# Reading a nanobody interface on single-stranded DNA-binding protein

The target is a bacterial single-stranded DNA-binding protein, which coats and protects exposed DNA during replication and repair. The site combines a stretch of β-strands with a neighbouring helix, and the binder is a 122-residue nanobody.

Target sequence: MVNSVILVGRAGRDPEMRYFESGRVKTTFSLAVNRPTKEKETDWFDIEIWGRQAEIAGEYVRKGSLIGVEGRLDFNRWTDDGGNKNVKPIVHAQNLRLLGSKRDNAGESFDSDFR

Starting nanobody: DVQLVESGGGLVQAGGSLRLSCAASGFYVRRVAIYWGRQAPGKGREWVSGIAGPRDSTAYASSVKGRFTISRDNAKNTLYLQMNNLKPEDTALYYCAKPGPDLDNQEIYEYWGQGTQVTVSS

Numbering runs sequentially along each chain, without an antibody scheme. The nanobody's CDR2 loop and framework lie against target residues E16 to G23, while CDR1 and CDR3 meet the target helix bearing R52, E55, I56, E59 and Y60.

All structures and outcomes here are computed predictions, plausible but untested by experiment. Each step makes one substitution in the best design so far and is judged against it.

## CDR3 and the target helix

Step 1 is L103E. Binder L103 rests against target I56 and Y60. Where does L103E belong: stronger binder, weaker binder, or no change?

Prediction: No change. The glutamate has no lasting target contact, which suggests that the leucine's packing contributes little in this design. L103 stays.

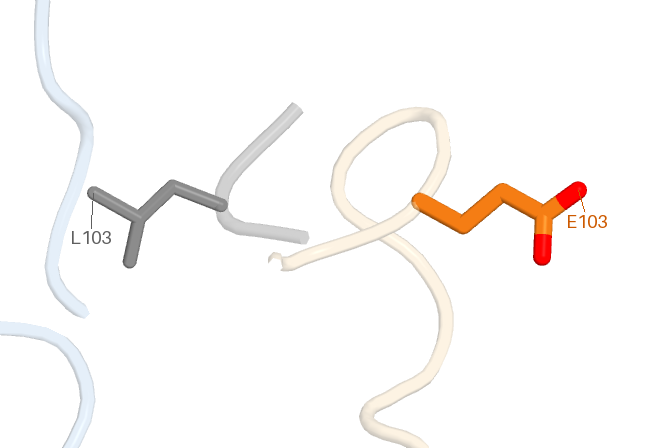
L103E, with the old binder laid onto the new pose, the old side chain gray and the new one orange; target residues, blue in close-ups, are too distant to appear. Throughout, dashed lines are the polar contacts of just the one model drawn; the text follows the consensus of the predictions, so the two can differ.

## CDR1 and CDR2 at the strand and helix

Step 2 is G50Y. Binder G50, in CDR2, only grazes target Y19. Is this variant worth synthesizing for tighter binding?

Prediction: No, it probably binds worse. The variant has no reliable modelled placement on the target. Glycine has no side chain, and there may be no room here for a ring.

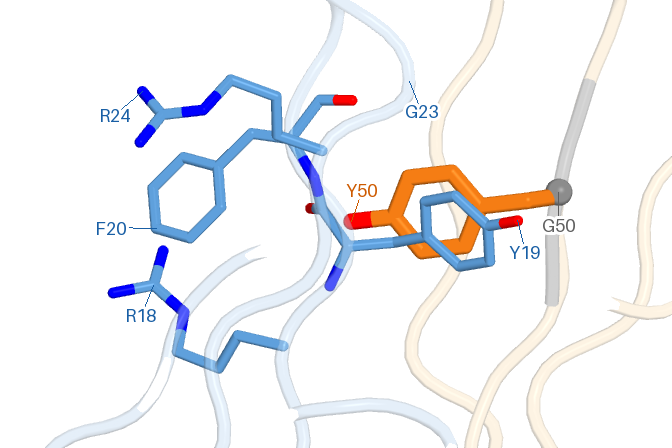
G50Y laid onto the earlier design's pose, with target R18, Y19, F20, G23 and R24.

Step 3 is V32H. Binder V32, in CDR1, leans on target E59. Were the binder to carry V32H, how would it fare?

Prediction: Likely worse than the best design so far. The binding arrangement becomes uncertain. A larger, polar ring may fit poorly where the compact valine meets the helix.

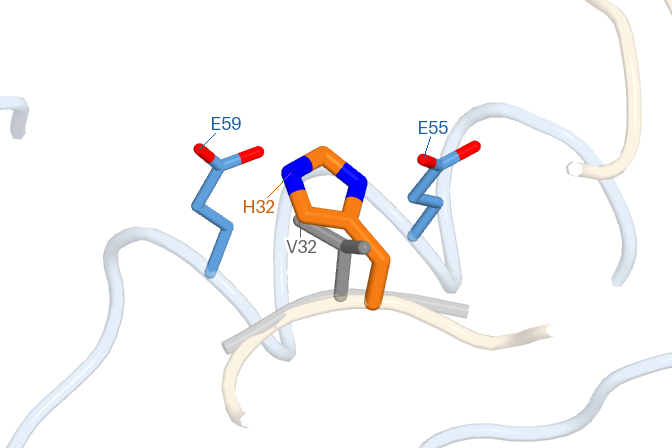
V32H beside target E55 and E59.

Step 4 is I51L. Binder I51, in CDR2, makes marginal contact with target Y19. Does I51L impair binding?

Prediction: No, binding is expected to remain intact. Leucine brushes Y19 just as lightly, and its similar size and hydrophobicity probably make it an even exchange. I51 stays.

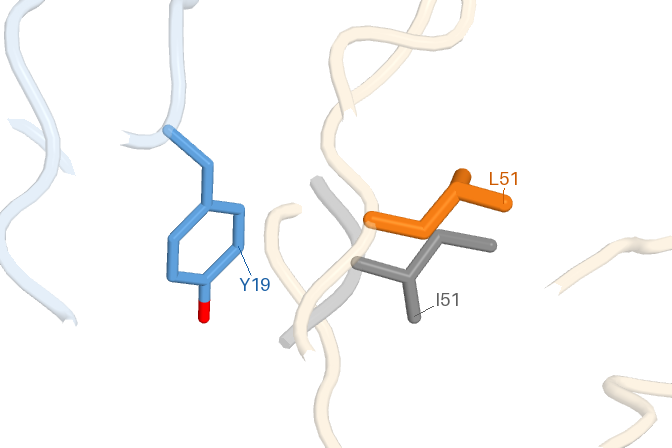
I51L beside target Y19.

## Around target E55 and Y19

Step 5 is P99I. Binder P99, in CDR3, sits against target E55. How would you summarise the consequence for binding?

Prediction: Enhanced binding, and P99I is carried forward. Isoleucine keeps the E55 contact and adds target R52, although binder Y28 loses its packing with target D113. Broader coverage of the helix may explain the gain, as may release from proline's backbone constraint.

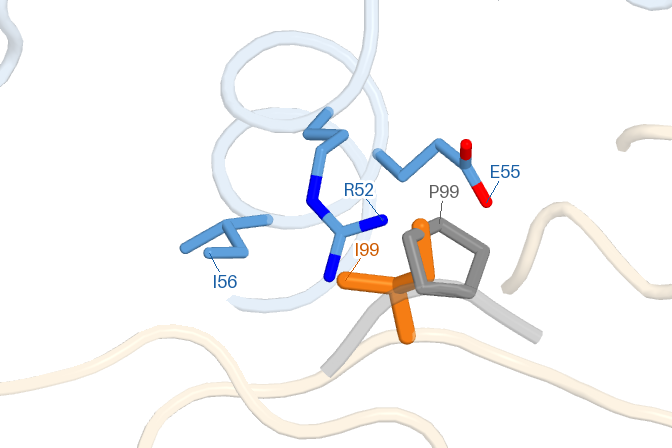
P99I with target R52, E55 and I56.

Step 6 is Y35H. Binder Y35, in CDR1, just reaches target Y19. Does Y35H give a stronger binder, a weaker binder, or no change?

Prediction: A stronger binder, so Y35H joins P99I. Histidine touches Y19 only faintly too, and the contacts do not explain the improvement.

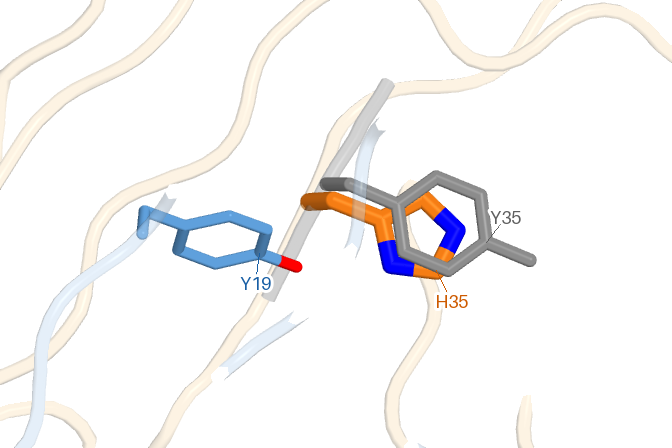
Y35H beside target Y19.

## CDR1 near the target's C-terminal end

Step 7 is F27E. Binder F27 skims target E59 and F110. If tighter binding is the goal, is F27E worth making?

Prediction: No, it probably binds far worse. No dependable pose emerges. The phenylalanine may support the shape of CDR1, a job that a charged side chain would do poorly.

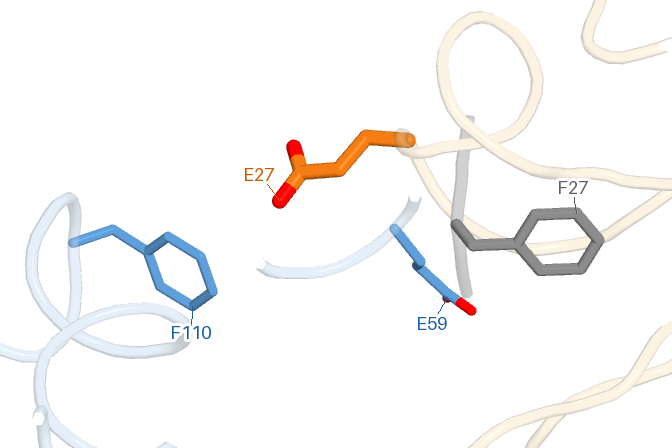
F27E with target E59 and F110.

Step 8 is R30T. Binder R30 forms a salt bridge with target D113 in the starting design, but has no stable partner in the best design so far. How would a binder carrying R30T compare?

Prediction: Likely on par. Threonine finds no partner either, consistent with a position that adds little to the interface. R30 stays.

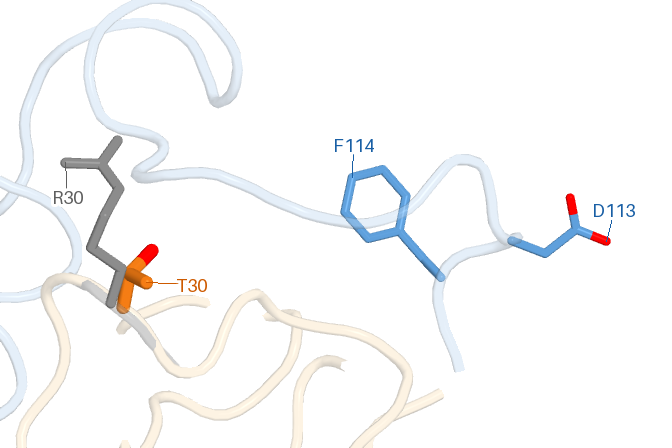
R30T with target D113 and F114.

## Along the strand and at the edge of CDR3

Step 9 is I51W. Binder I51 still has only a glancing contact with target Y19. Does tryptophan here impair binding?

Prediction: Yes, modelled binding is impaired. Tryptophan also only grazes Y19. Elsewhere, binder R31 gains a salt bridge with target E108, and binder W47 gains packing against target E21. These additions do not explain the decline; since leucine is tolerated, the bulkier ring may strain the nanobody's own packing.

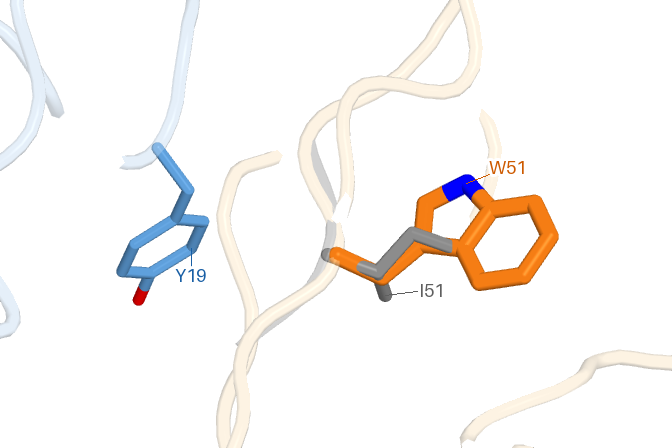
I51W beside target Y19.

Step 10 is G50T. Binder G50 lies just within reach of target Y19. In brief, what happens to binding?

Prediction: Greatly reduced binding. As with tyrosine, the nanobody cannot be placed with confidence. Even a modest side chain fares badly, suggesting that this position needs glycine's small size or backbone freedom.

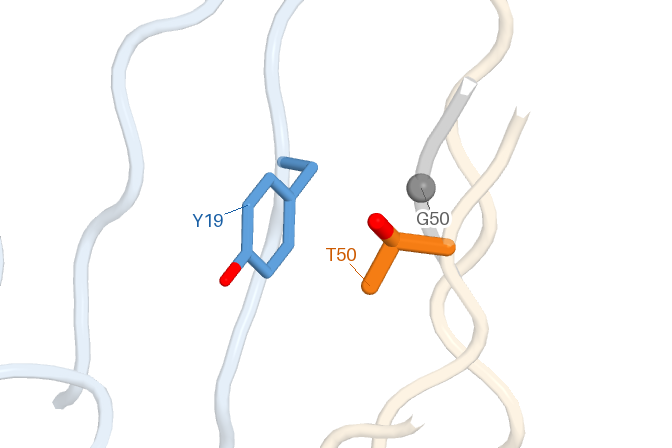
G50T beside target Y19.

Step 11 is L103S. In the best design so far, binder L103 has no persistent target contact. Would you class L103S as stronger, weaker, or unchanged?

Prediction: Unchanged. Serine does not engage the target either. Together with L103E, this points to a tolerant position in these designs. L103 stays.

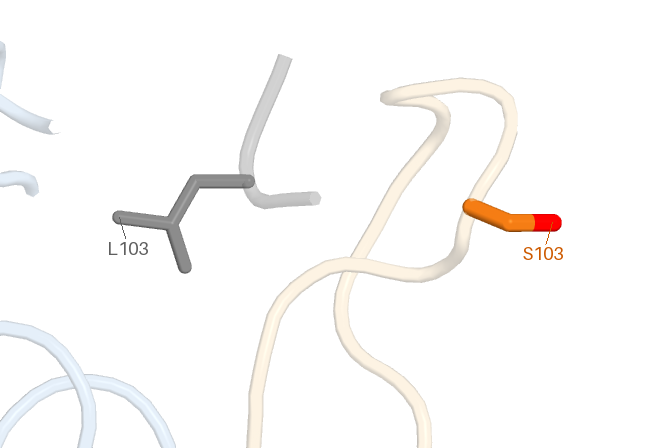
L103S, with the old binder laid onto the new pose and no target residue near enough to draw.

Step 12 is S57W. Binder S57, in CDR2, lies against target R18 and hydrogen-bonds to the backbone of target Y19. Is S57W worth synthesizing for a tighter grip?

Prediction: No, it probably binds worse. Tryptophan keeps the R18 contact but loses the hydrogen bond, and binder I99 parts from target R52. A small hydroxyl likely suits the strand's exposed backbone better than a large ring does.

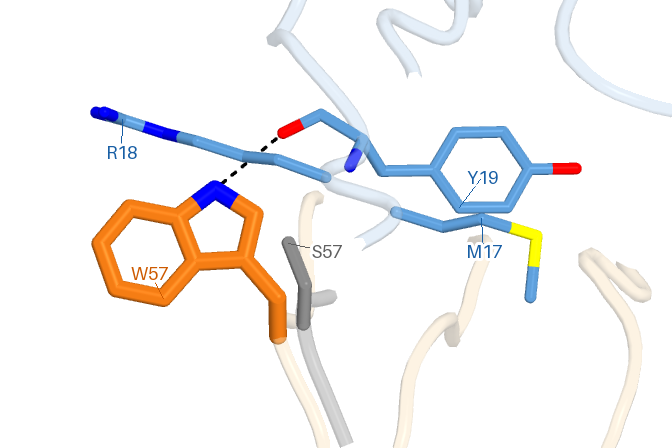
S57W with target M17, R18 and Y19.

## The loops flanking the helix

Step 13 is I108E. Binder I108, in CDR3, rests on target R52. With glutamate there, how would the binder fare?

Prediction: Likely on par with the best design so far. Glutamate packs against target R52 and I56, but forms no salt bridge with the arginine. Its carbon stem may stand in for isoleucine. I108 stays.

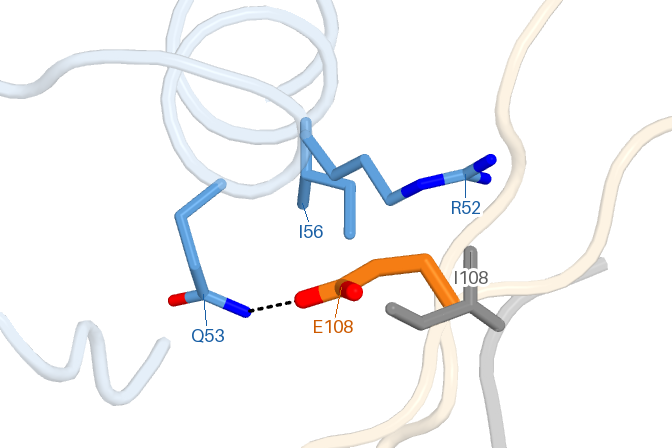
I108E with target R52, Q53 and I56.

Step 14 is F27N. Binder F27 lightly touches target E59 and F110. Is binding impaired by F27N?

Prediction: Yes, binding is expected to suffer greatly. Asparagine holds no consistent target contact, and binder A33 loses its packing with target V25. Because neutral asparagine and acidic glutamate both fare so poorly, loss of the hydrophobic ring is a likelier cause than charge.

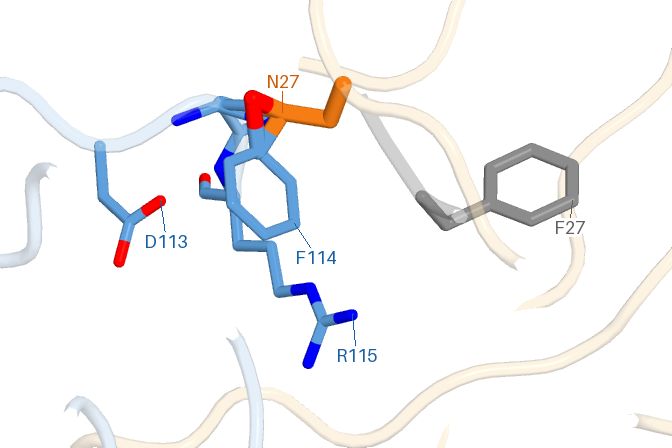
F27N, with the old binder laid onto the new pose, alongside target D113, F114 and R115.

Step 15 is I108R. Binder I108 still lies against target R52. How would you sum up the effect on binding?

Prediction: Sharply reduced binding. The new arginine settles on no target residue, and binder I99 loses a contact with target I56. Since glutamate is tolerated, repulsion from R52 or arginine's extra length is a plausible cause.

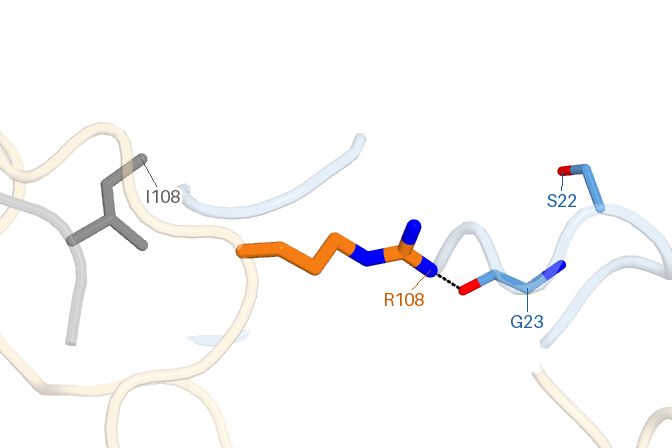
I108R, with the old binder laid onto the new pose, alongside target S22 and G23.

## The helix face and neighbouring Y19

Step 16 is I99T. Binder I99 contacts target R52, E55 and I56. Which bin fits I99T: stronger binder, weaker binder, or no change?

Prediction: Stronger binder, and T99 is carried forward with H35. Threonine keeps those contacts and adds a hydrogen bond to E55. Branched like isoleucine, it probably preserves the fit while offering the acidic residue a hydroxyl partner.

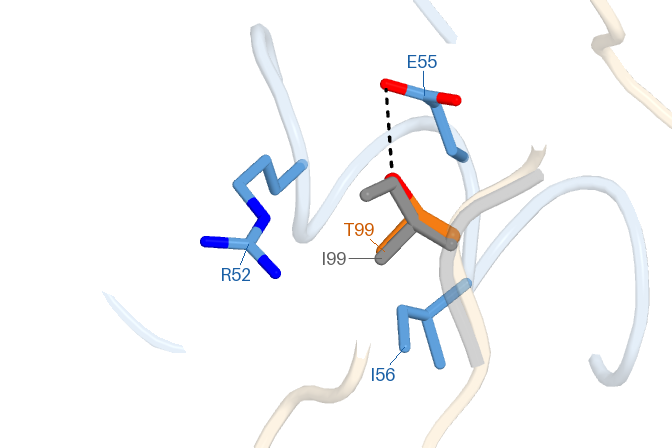
I99T with target R52, E55 and I56.

Step 17 is H35I. Binder H35 has only slight contact with target Y19. Does this variant merit synthesis as a tighter binder?

Prediction: No, it probably binds much worse. Its position on the target is too uncertain for contacts to supply a reason. With histidine ranking above both tyrosine and isoleucine, a compact polar ring may fit this spot best.

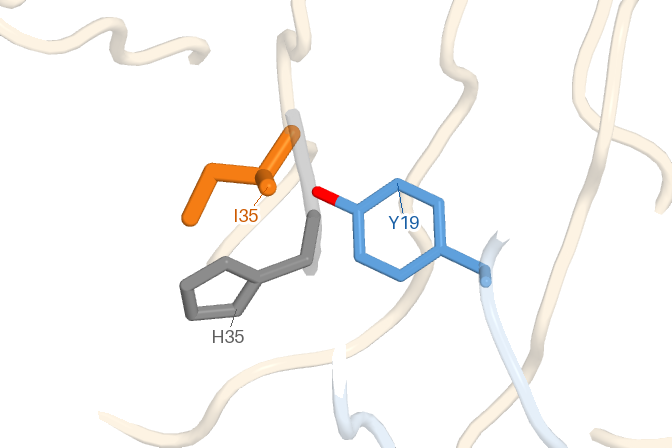
H35I beside target Y19.

Step 18 is P101I. Binder P101, in CDR3, nestles against target I56 and Y60. Were the binder to carry P101I, how would it compare?

Prediction: Likely better, and P101I is kept. Isoleucine retains both contacts. Binder L103 meets target Y60 again, while binder Q106 packs against target R97 and hydrogen-bonds to the backbone of target L98. Binder A33 loses contact with target V25. Replacing proline may let CDR3 settle across more of the target while still covering the hydrophobic patch.

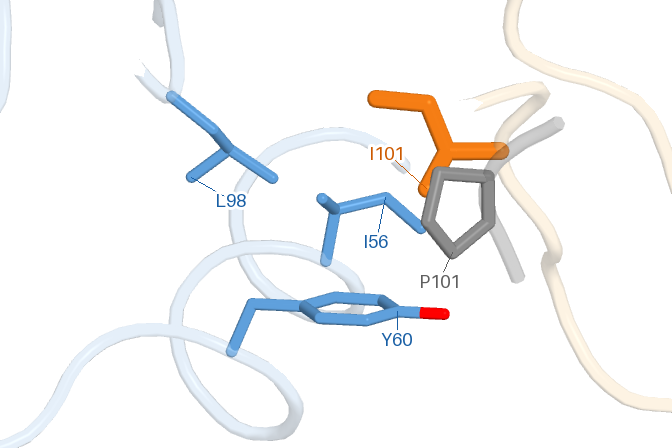
P101I with target I56, Y60 and L98.

## The whole interface

The best design overall carries Y35H/P99T/P101I. It is predicted to bind far better than the starting nanobody, and its interface is modelled with confidence.

Final nanobody: DVQLVESGGGLVQAGGSLRLSCAASGFYVRRVAIHWGRQAPGKGREWVSGIAGPRDSTAYASSVKGRFTISRDNAKNTLYLQMNNLKPEDTALYYCAKTGIDLDNQEIYEYWGQGTQVTVSS

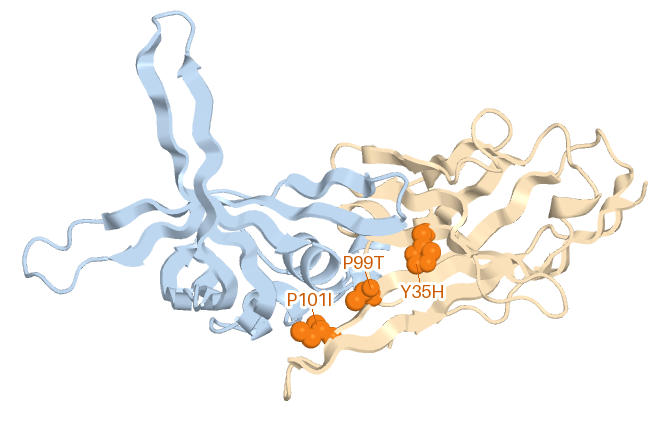
The final complex, with the target pale blue, the binder pale orange and the side chains that differ from the start as orange spheres.

Along the target helix, the predictions favor a CDR3 that matches a mixed surface: threonine at binder position 99 to pack and hydrogen-bond with target E55, and hydrophobic isoleucine at 101 against target I56 and Y60. Binder K98 pairs with target E59, and binder Q106 reaches the backbone of target L98, though neither is varied here.

Along the strand, they favor small residues, with glycine at binder position 50 and serine at 57 to bond with the backbone of target Y19. Binder W47, A52 and A59 also surround Y19, while binder R55 and K65 form salt bridges with target E16 and E21, respectively; their individual contributions are untested.

Light contact does not mean a position is free to change. In the binder, the predictions favor phenylalanine at 27, histidine at 35, and isoleucine or leucine at 51, whereas 30 and 103 tolerate the substitutions tried. They argue against polar replacements at 27, histidine for valine at 32, isoleucine at 35, an added side chain at 50, tryptophan at 51 or 57, and arginine at 108, opposite target R52.